# Mutating a helical minibinder against a glycoside hydrolase family 108 protein

The binder covered a mixed surface of loops and helices on a glycoside hydrolase family 108 protein. This surface included a proline-rich loop carrying charged side chains, a glycine-rich stretch with exposed backbone, and a hydrophobic patch. Every structure and outcome here was computed, and none was tested experimentally.

Target sequence: MQITFDEVFERTIGHEGGYVNNPKDPGGETNWGITIATARENGFTNSMKSMTRAQAKEIYRVAFWKRAKCDQFTGAISYQIFDAAVNHGIGNAIRMLQRAVGVLDDGKVGDKTLGAIKKMSLDDVLVLFIAERLEFYTKLSTFNSFGRGWARRVVGNLRYAAGDTP

Starting binder, 85 residues: NKELKEVKKKMEKVRKEVVRILENGEKVSEKKQDKILEKLKEIFKEKIEIKIKNKGKLDEQEILDAEDIAKLARMVWQIFYEAQQ

Predicted complex (target, then binder):
């Protein structure tokens, strides 16, 4: 199944809130889930509140989709990597994938990583990747202390993985 | 890179403190919450400082590592803040 960046963006933006300026957030102002630092690094210099959905989409494409090399994976895997990169960071997302497929978790997408993915069923890659994400979160808190937004994101991604496989 | 290693140590220390609080089901004072949140802000901002100090000297992987630490700091903040509400 081919999943385009357009669809991946729509799924991921559904997990993110609108404009927020919480003074306790280390990222400062956010809009569409994008921090002001990420926006400035990617050429958006207007007020964060003025950011349109289209402007946010282009930032997600450049800062995450391209940098995480999501076009080198099958569409189902591309979505899961993209969503993890947005939430955990690109390096963390690639290392999660590498652990899921049993190769050195050096954070670099190369022939060994891509070759390992080809040798596994799509279902196994998706399930093991989401398991790596869950394990990463459990290192941050106990089951009873998990944030509701985080838990809902895991549930949504399991449903996407089930729907994206034949 | 020595600076990235030190920032990673700071992040690990704060992460362990937050995990301990959350495992105990503890709601800490607003003053203690603010101290933890300030540590996370400092870690988040240190990525920018490392990039500036090493302008053009970090390879792509080192830049990604710094960004990963910042993402982790913001994620720990989000989980902690939500749990304390």
């Amino acid at each position: 199944m081919q999943i385009t960046f357009d669809e991946v963006f729509e799924r991921t933006i559904g997990h993110e809130g609108g404009y927020v300026n919480n003074p306790k957030d280390p990222g400062g102002e956010t809009n569409w889930g994008i921090t002001i630092a990420t926006a400035r690094e990617n050429g958006f210099t207007n007020s964060m509140k003025s950011m349109t959905r289209a402007q946010a989409k282009e930032i997600y494409r450049v800062a995450f989709w391209k940098r995480a090399k999501c076009d080198q994976f099958t569409g189902a895997i591309s979505y899961q990597i993209f969503d993890a990169a947005v939430n955990h960071g690109i390096g963390n997302a690639i290392r999660m994938l590498q652990r899921a497929v049993g190769v050195l978790d050096d954070g670099k997408v190369g022939d060994k990583t891509l070759g390992a993915i080809k040798k596994m069923s799509l279902d196994d890659v998706l399930v093991l990747f989401i398991a790596e994400r869950l394990e990463f979160y459990t290192k941050l808190s106990t089951f009873n202390s998990f944030g509701r937004g985080w838990a809902r994101r895991v549930v949504g991604n399991l449903r996407y993985a089930a729907g994206d496989t034949p | 890179n020595k600076e990235l290693k030190e920032v990673k140590k700071k992040m690990e220390k704060v992460r362990k403190e937050v995990v301990r609080i959350l495992e105990n089901g503890e709601k800490v004072s607003e003053k203690k919450q603010d101290k933890i949140l300030e540590k996370l802000k400092e870690i988040f901002k240190e990525k920018i400082e490392i990039k500036i100090k090493n302008k053009g000297k970090l390879d792509e992987q080192e830049i990604l590592d710094a960004e990963d630490i910042a993402k982790l700091a913001r994620m720990v903040w989000q989980i902690f803040y939500e749990a304390q509400q």

The binder's second helix lay along the target's Pro23 to Gly27 loop and reached its Glu41. The third helix met that loop too, along with the target's Arg67, Val86 to Arg95 and the patch around Leu140. The first helix touched the target near Lys139. Each trial made one mutation in the best design so far and was compared with that design.

## Trial 1: p.Glu67Asp

The modelled interaction got stronger with p.Glu67Asp, which was carried forward. In the binder's third helix, both acids formed a salt bridge with the target's Arg67 while lying near its like-charged Glu41. The partners were unchanged, but the shorter aspartate may have placed its charge more favorably between them.

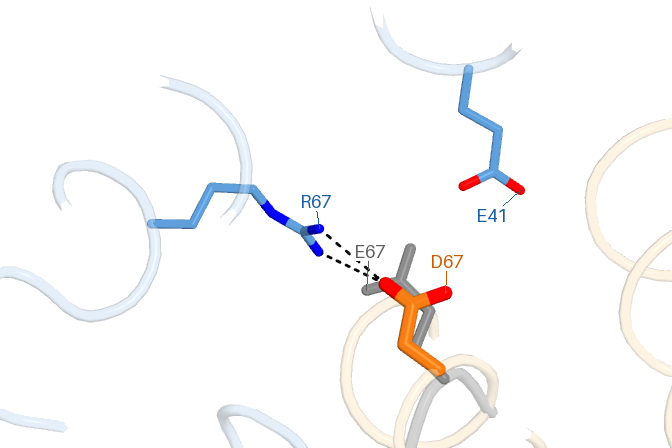
The p.Glu67Asp site with target Glu41 and Arg67, showing the old side chain in gray, the new in orange and target residues in blue. These views use one predicted model apiece and draw its polar contacts as dashes; the text counts only contacts that most of the models share.

## Trial 2: p.Phe44His

The ranking hardly moved with p.Phe44His, and phenylalanine stayed. Both rings, on the second helix, rested against the target's Pro26 and Gly27, although histidine lost the contact with Ala37. A flat ring over the loop may have been sufficient.

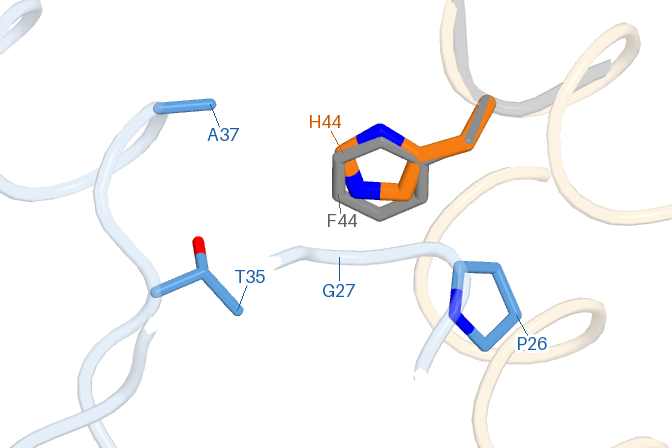
The p.Phe44His site with target Pro26, Gly27, Thr35 and Ala37.

## Trial 3: p.Asp67Ala

Predicted binding was far weaker with p.Asp67Ala, so aspartate remained. Alanine could not supply the salt bridge to the target's Arg67, and the binder could no longer be placed reliably. That pairing apparently outweighed any repulsion from the target's Glu41.

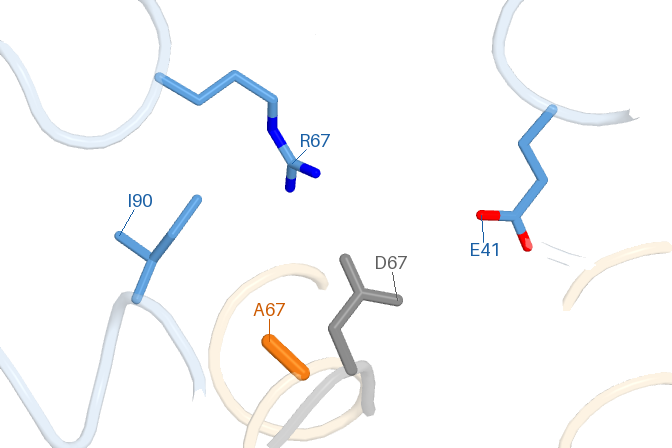
The p.Asp67Ala variant laid onto the earlier pose, with target Glu41, Arg67 and Ile90.

## Trial 4: p.Leu22His

The p.Leu22His variant ranked far lower and was dropped. Leucine, in the first helix, had touched the target's Ser145, whereas histidine left the binding mode uncertain. That contact hardly explains so large an effect; a polar ring might also have disturbed the binder's own packing.

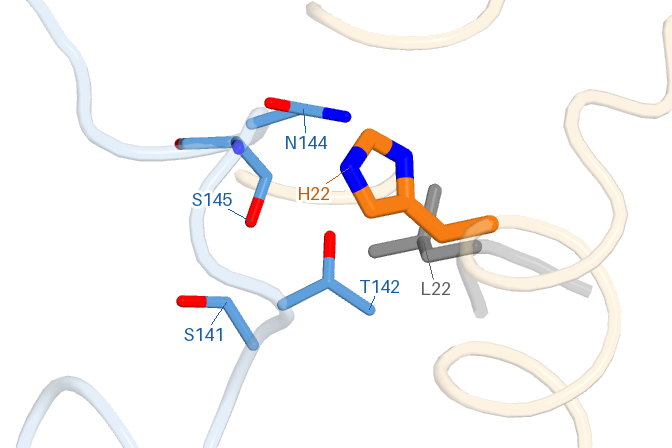
The p.Leu22His site with target Ser141, Thr142, Asn144 and Ser145.

## Trial 5: p.Arg74Leu

The modelled interaction got much weaker with p.Arg74Leu, which was discarded. From the third helix, arginine had paired with the target's Asp25 and lain against Gly27 and Thr35. Leucine, shorter and uncharged, yielded no dependable arrangement of the complex, plausibly because it left Asp25 without its partner.

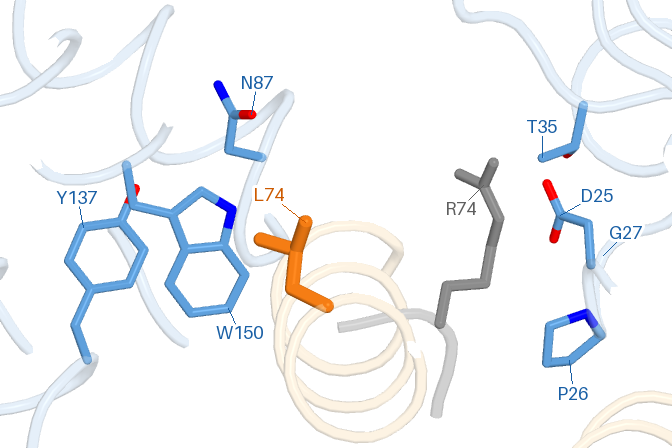
The p.Arg74Leu variant laid onto the earlier pose, with target residues including Asp25, Gly27 and Thr35.

## Trial 6: p.Asp68Val

The mutation p.Asp68Val was expected to hurt badly and was not kept. This third-helix aspartate had hydrogen-bonded to the backbone of the target's Ile90, Gly91 and Asn92 and formed a salt bridge with Arg95. Exposed backbone amides suit a carboxylate. Valine's side chain could satisfy neither them nor the arginine, which probably explains why the binder's placement became unreliable.

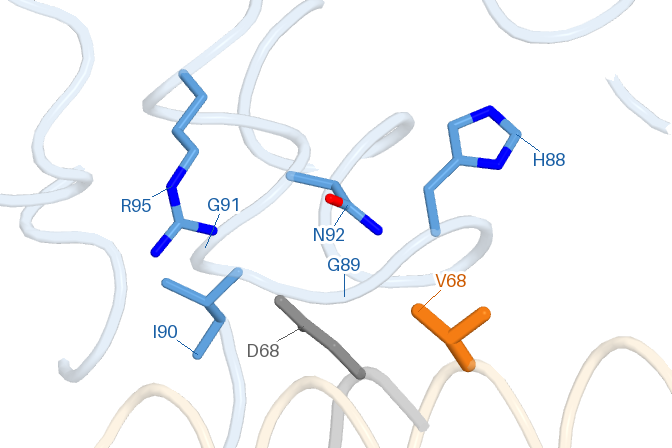
The p.Asp68Val site with target His88 to Asn92 and Arg95.

## Trial 7: p.Leu37Ile

With p.Leu37Ile the design ranked higher, becoming the best so far. Both second-helix side chains lay against the target's Lys24 and Pro26. Elsewhere, binder Ile79 gained contact with target Phe146 and binder Tyr81 with Lys24, while binder Arg15 left target Leu140. Isoleucine's branching may have subtly reseated the binder.

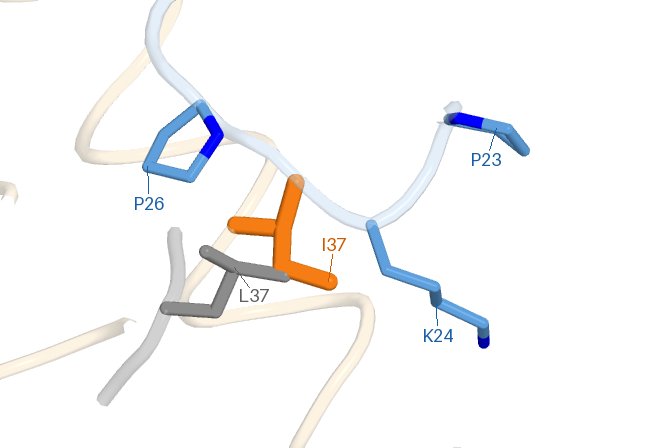
The p.Leu37Ile site with target Pro23, Lys24 and Pro26.

## Trial 8: p.Tyr81Lys

Predicted binding fell sharply with p.Tyr81Lys, and tyrosine was retained. Its ring, late in the third helix, had leaned on the target's Lys24. Lysine gave no trustworthy model of the complex, perhaps because it replaced that aromatic surface with a repelling positive charge.

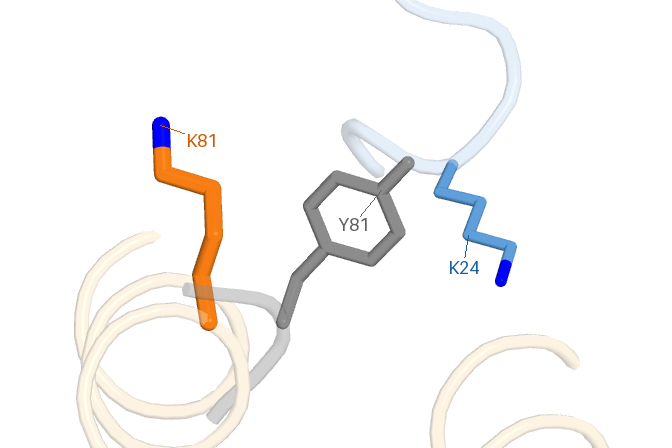
The p.Tyr81Lys site with target Lys24.

## Trial 9: p.Lys47Thr

The mutation p.Lys47Thr was expected to help and was carried forward. The second-helix lysine, initially paired with the target's Glu41, by now only grazed it, and threonine made no consistent target contact. The benefit may have been indirect: binder Arg15, Phe44 and Lys71 gained contacts with target Leu140, Ala37 and Asn87, respectively.

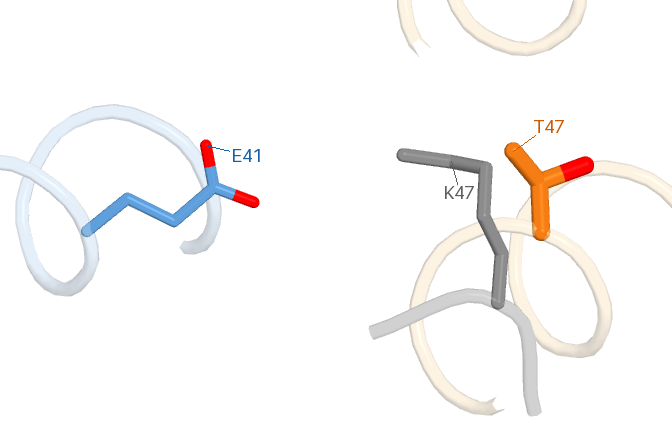
The p.Lys47Thr site with target Glu41.

## Trial 10: p.Lys41Val

The modelled interaction weakened with p.Lys41Val, so this second-helix lysine stayed. Valine still touched the target's Pro26 but lost the hydrogen bond to the Pro23 backbone, suggesting that a long donor suited the site. Binder Arg15 and Phe44 also lost their contacts with target Leu140 and Ala37.

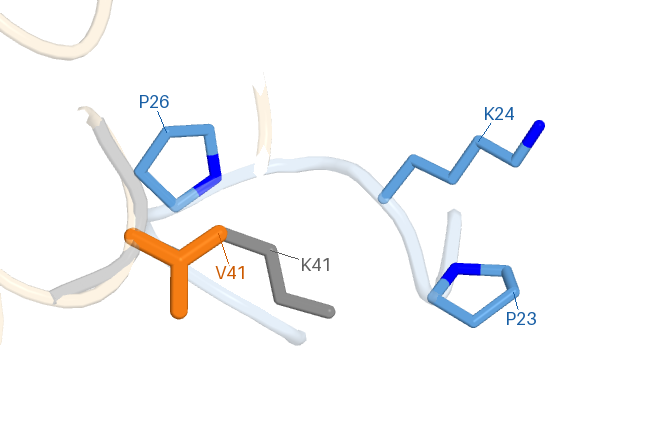
The p.Lys41Val site with target Pro23, Lys24 and Pro26.

## Trial 11: p.Leu40Gln

The p.Leu40Gln variant ranked about level and was not adopted. Either second-helix side chain merely brushed the target's Pro26, so polarity probably mattered little here. Contacts shifted elsewhere without a net effect.

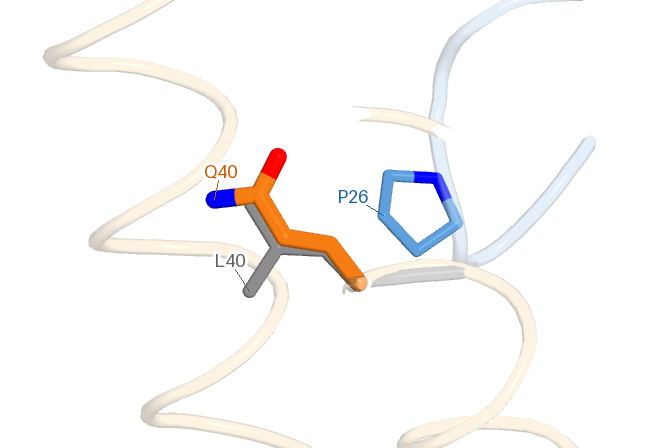
The p.Leu40Gln site with target Pro26.

## Trial 12: p.Ile37Met

Predicted binding was much weaker with p.Ile37Met, and isoleucine remained. Methionine still touched the target's Lys24, but binder Asp34 lost its salt bridge to that lysine, while binder Arg74 gained contact with target Pro26. Compared with leucine and isoleucine, the unbranched, flexible chain may have supported Lys24 poorly.

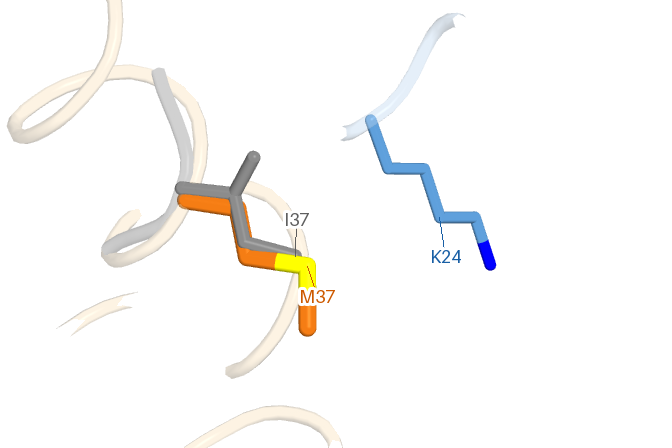
The p.Ile37Met site with target Lys24.

## Trial 13: p.Glu60Tyr

The design ranked far lower with p.Glu60Tyr, which was set aside. Glutamate, early in the third helix, had formed a salt bridge with the target's Arg67. With tyrosine the binder's position became doubtful, possibly through lost charge, added bulk or both.

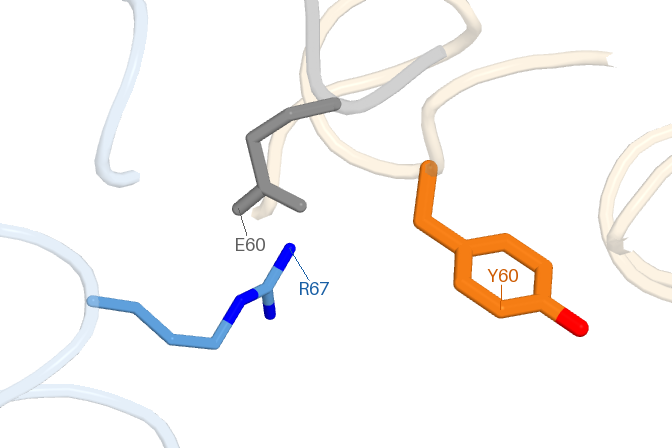
The p.Glu60Tyr variant laid onto the earlier pose, with target Arg67.

## Trial 14: p.Lys51Arg

The mutation p.Lys51Arg was expected to hurt and was dropped. Arginine kept this second-helix position's salt bridge to the target's Glu41 but brought positive charge close to the target's Arg67, which lost its pairing with binder Glu60. The larger charged group probably upset that network.

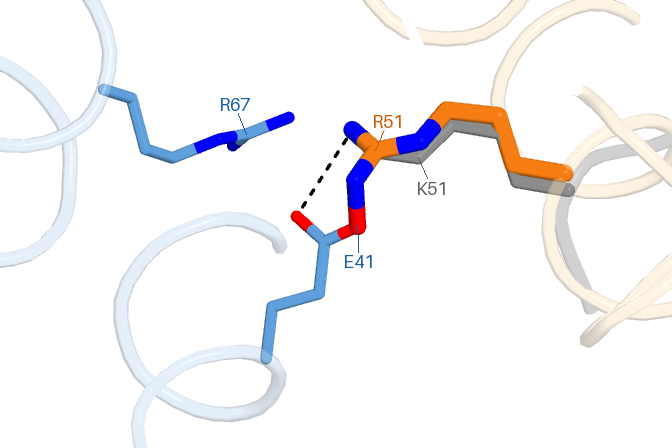
The p.Lys51Arg site with target Glu41 and Arg67.

## Trial 15: p.Ile63Val

Predicted binding was essentially unchanged by p.Ile63Val, and isoleucine stayed. Both third-helix residues only skimmed the target's Arg67, so removing a methyl group presumably cost little.

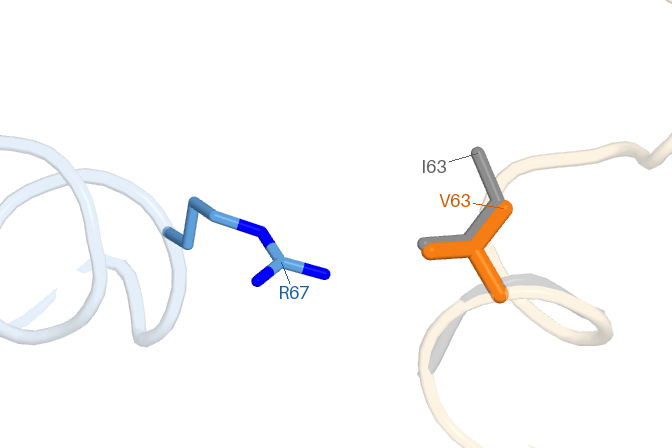
The p.Ile63Val site with target Arg67.

## Trial 16: p.Phe44Tyr

The p.Phe44Tyr variant ranked about the same and was not kept. Tyrosine still covered the target's Pro26 and Gly27, trading the Ala37 contact for a hydrogen bond to Thr35, while binder Asp65 lost its salt bridge to target Arg95. As with histidine, the ring seemed to matter more than its polar groups.

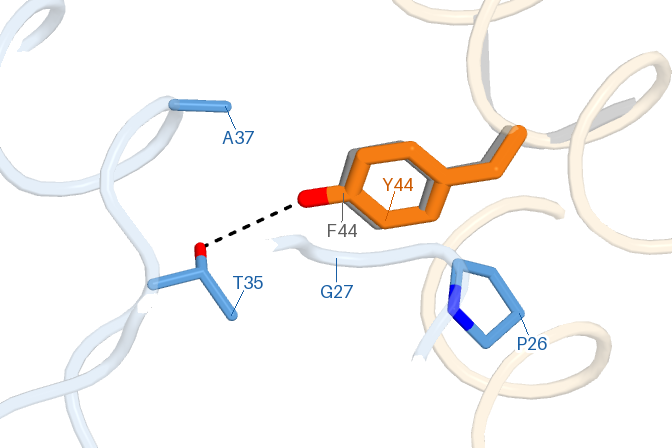
The p.Phe44Tyr site with target Pro26, Gly27, Thr35 and Ala37.

## Trial 17: p.Leu72Phe

The modelled interaction held steady with p.Leu72Phe, leaving leucine in place. Either third-helix side chain met the target's Leu140. Among other shifts, binder Met75 lost contact with target His88, so the extra bulk seemed tolerated without adding anything.

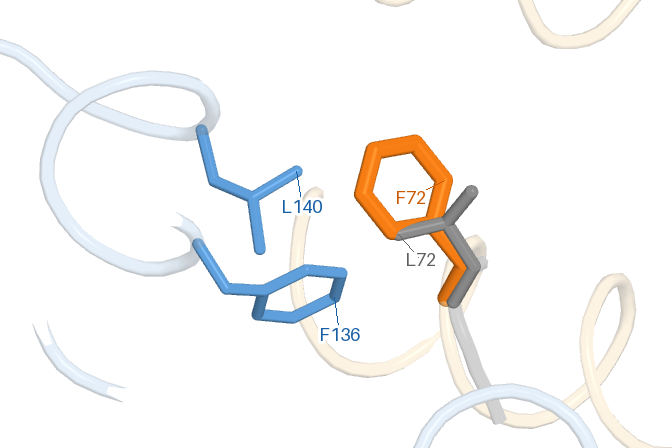
The p.Leu72Phe site with target Phe136 and Leu140.

## Trial 18: p.Arg15Glu

Predicted binding weakened with p.Arg15Glu, and arginine was retained. From the first helix it had hydrogen-bonded to the backbone of the target's Lys139 and touched Leu140. Glutamate bonded to Ser141 instead, and other contacts rearranged. A carboxylate cannot donate to a backbone carbonyl, which may explain the decline.

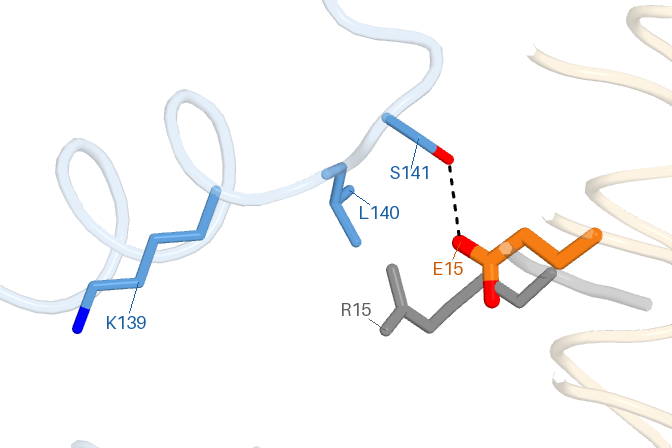
The p.Arg15Glu site with target Lys139, Leu140 and Ser141.

## The final design

The best design overall combined p.Glu67Asp, p.Leu37Ile and p.Lys47Thr. It ranked far higher than the start, with a confidently predicted interface.

Final binder: NKELKEVKKKMEKVRKEVVRILENGEKVSEKKQDKIIEKLKEIFKETIEIKIKNKGKLDEQEILDADDIAKLARMVWQIFYEAQQ

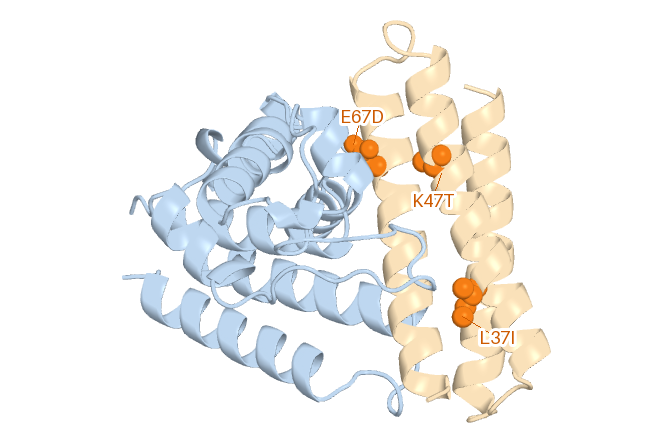
The final complex, with the target pale blue, the binder pale orange and the mutated side chains as orange spheres.

## What this target wants from a binder

The predictions favored well-placed charges. Binder Asp68 met the target's Ile90 to Asn92 backbone and Arg95, and binder Arg74 paired with target Asp25. Around the target's Arg67 and Glu41, the preferred binder residues were Glu60, aspartate over glutamate at 67, lysine over arginine at 51, and threonine over lysine at 47.

Along the target's Pro23 to Gly27 loop, the models favored binder Ile37, Tyr81 and the long donor Lys41, and accepted each ring tried at 44. Near the target's Leu140, they preferred binder Arg15 to glutamate and accepted leucine or phenylalanine at 72. Binder Trp77 on the loop and Met75 on the hydrophobic patch made broad contacts but went untested.

Peripheral binder positions 40 and 63 tolerated the changes tried. The predictions argued most strongly against removing the charges at binder positions 60, 67, 68 and 74, and against histidine at 22, methionine at 37 and lysine at 81.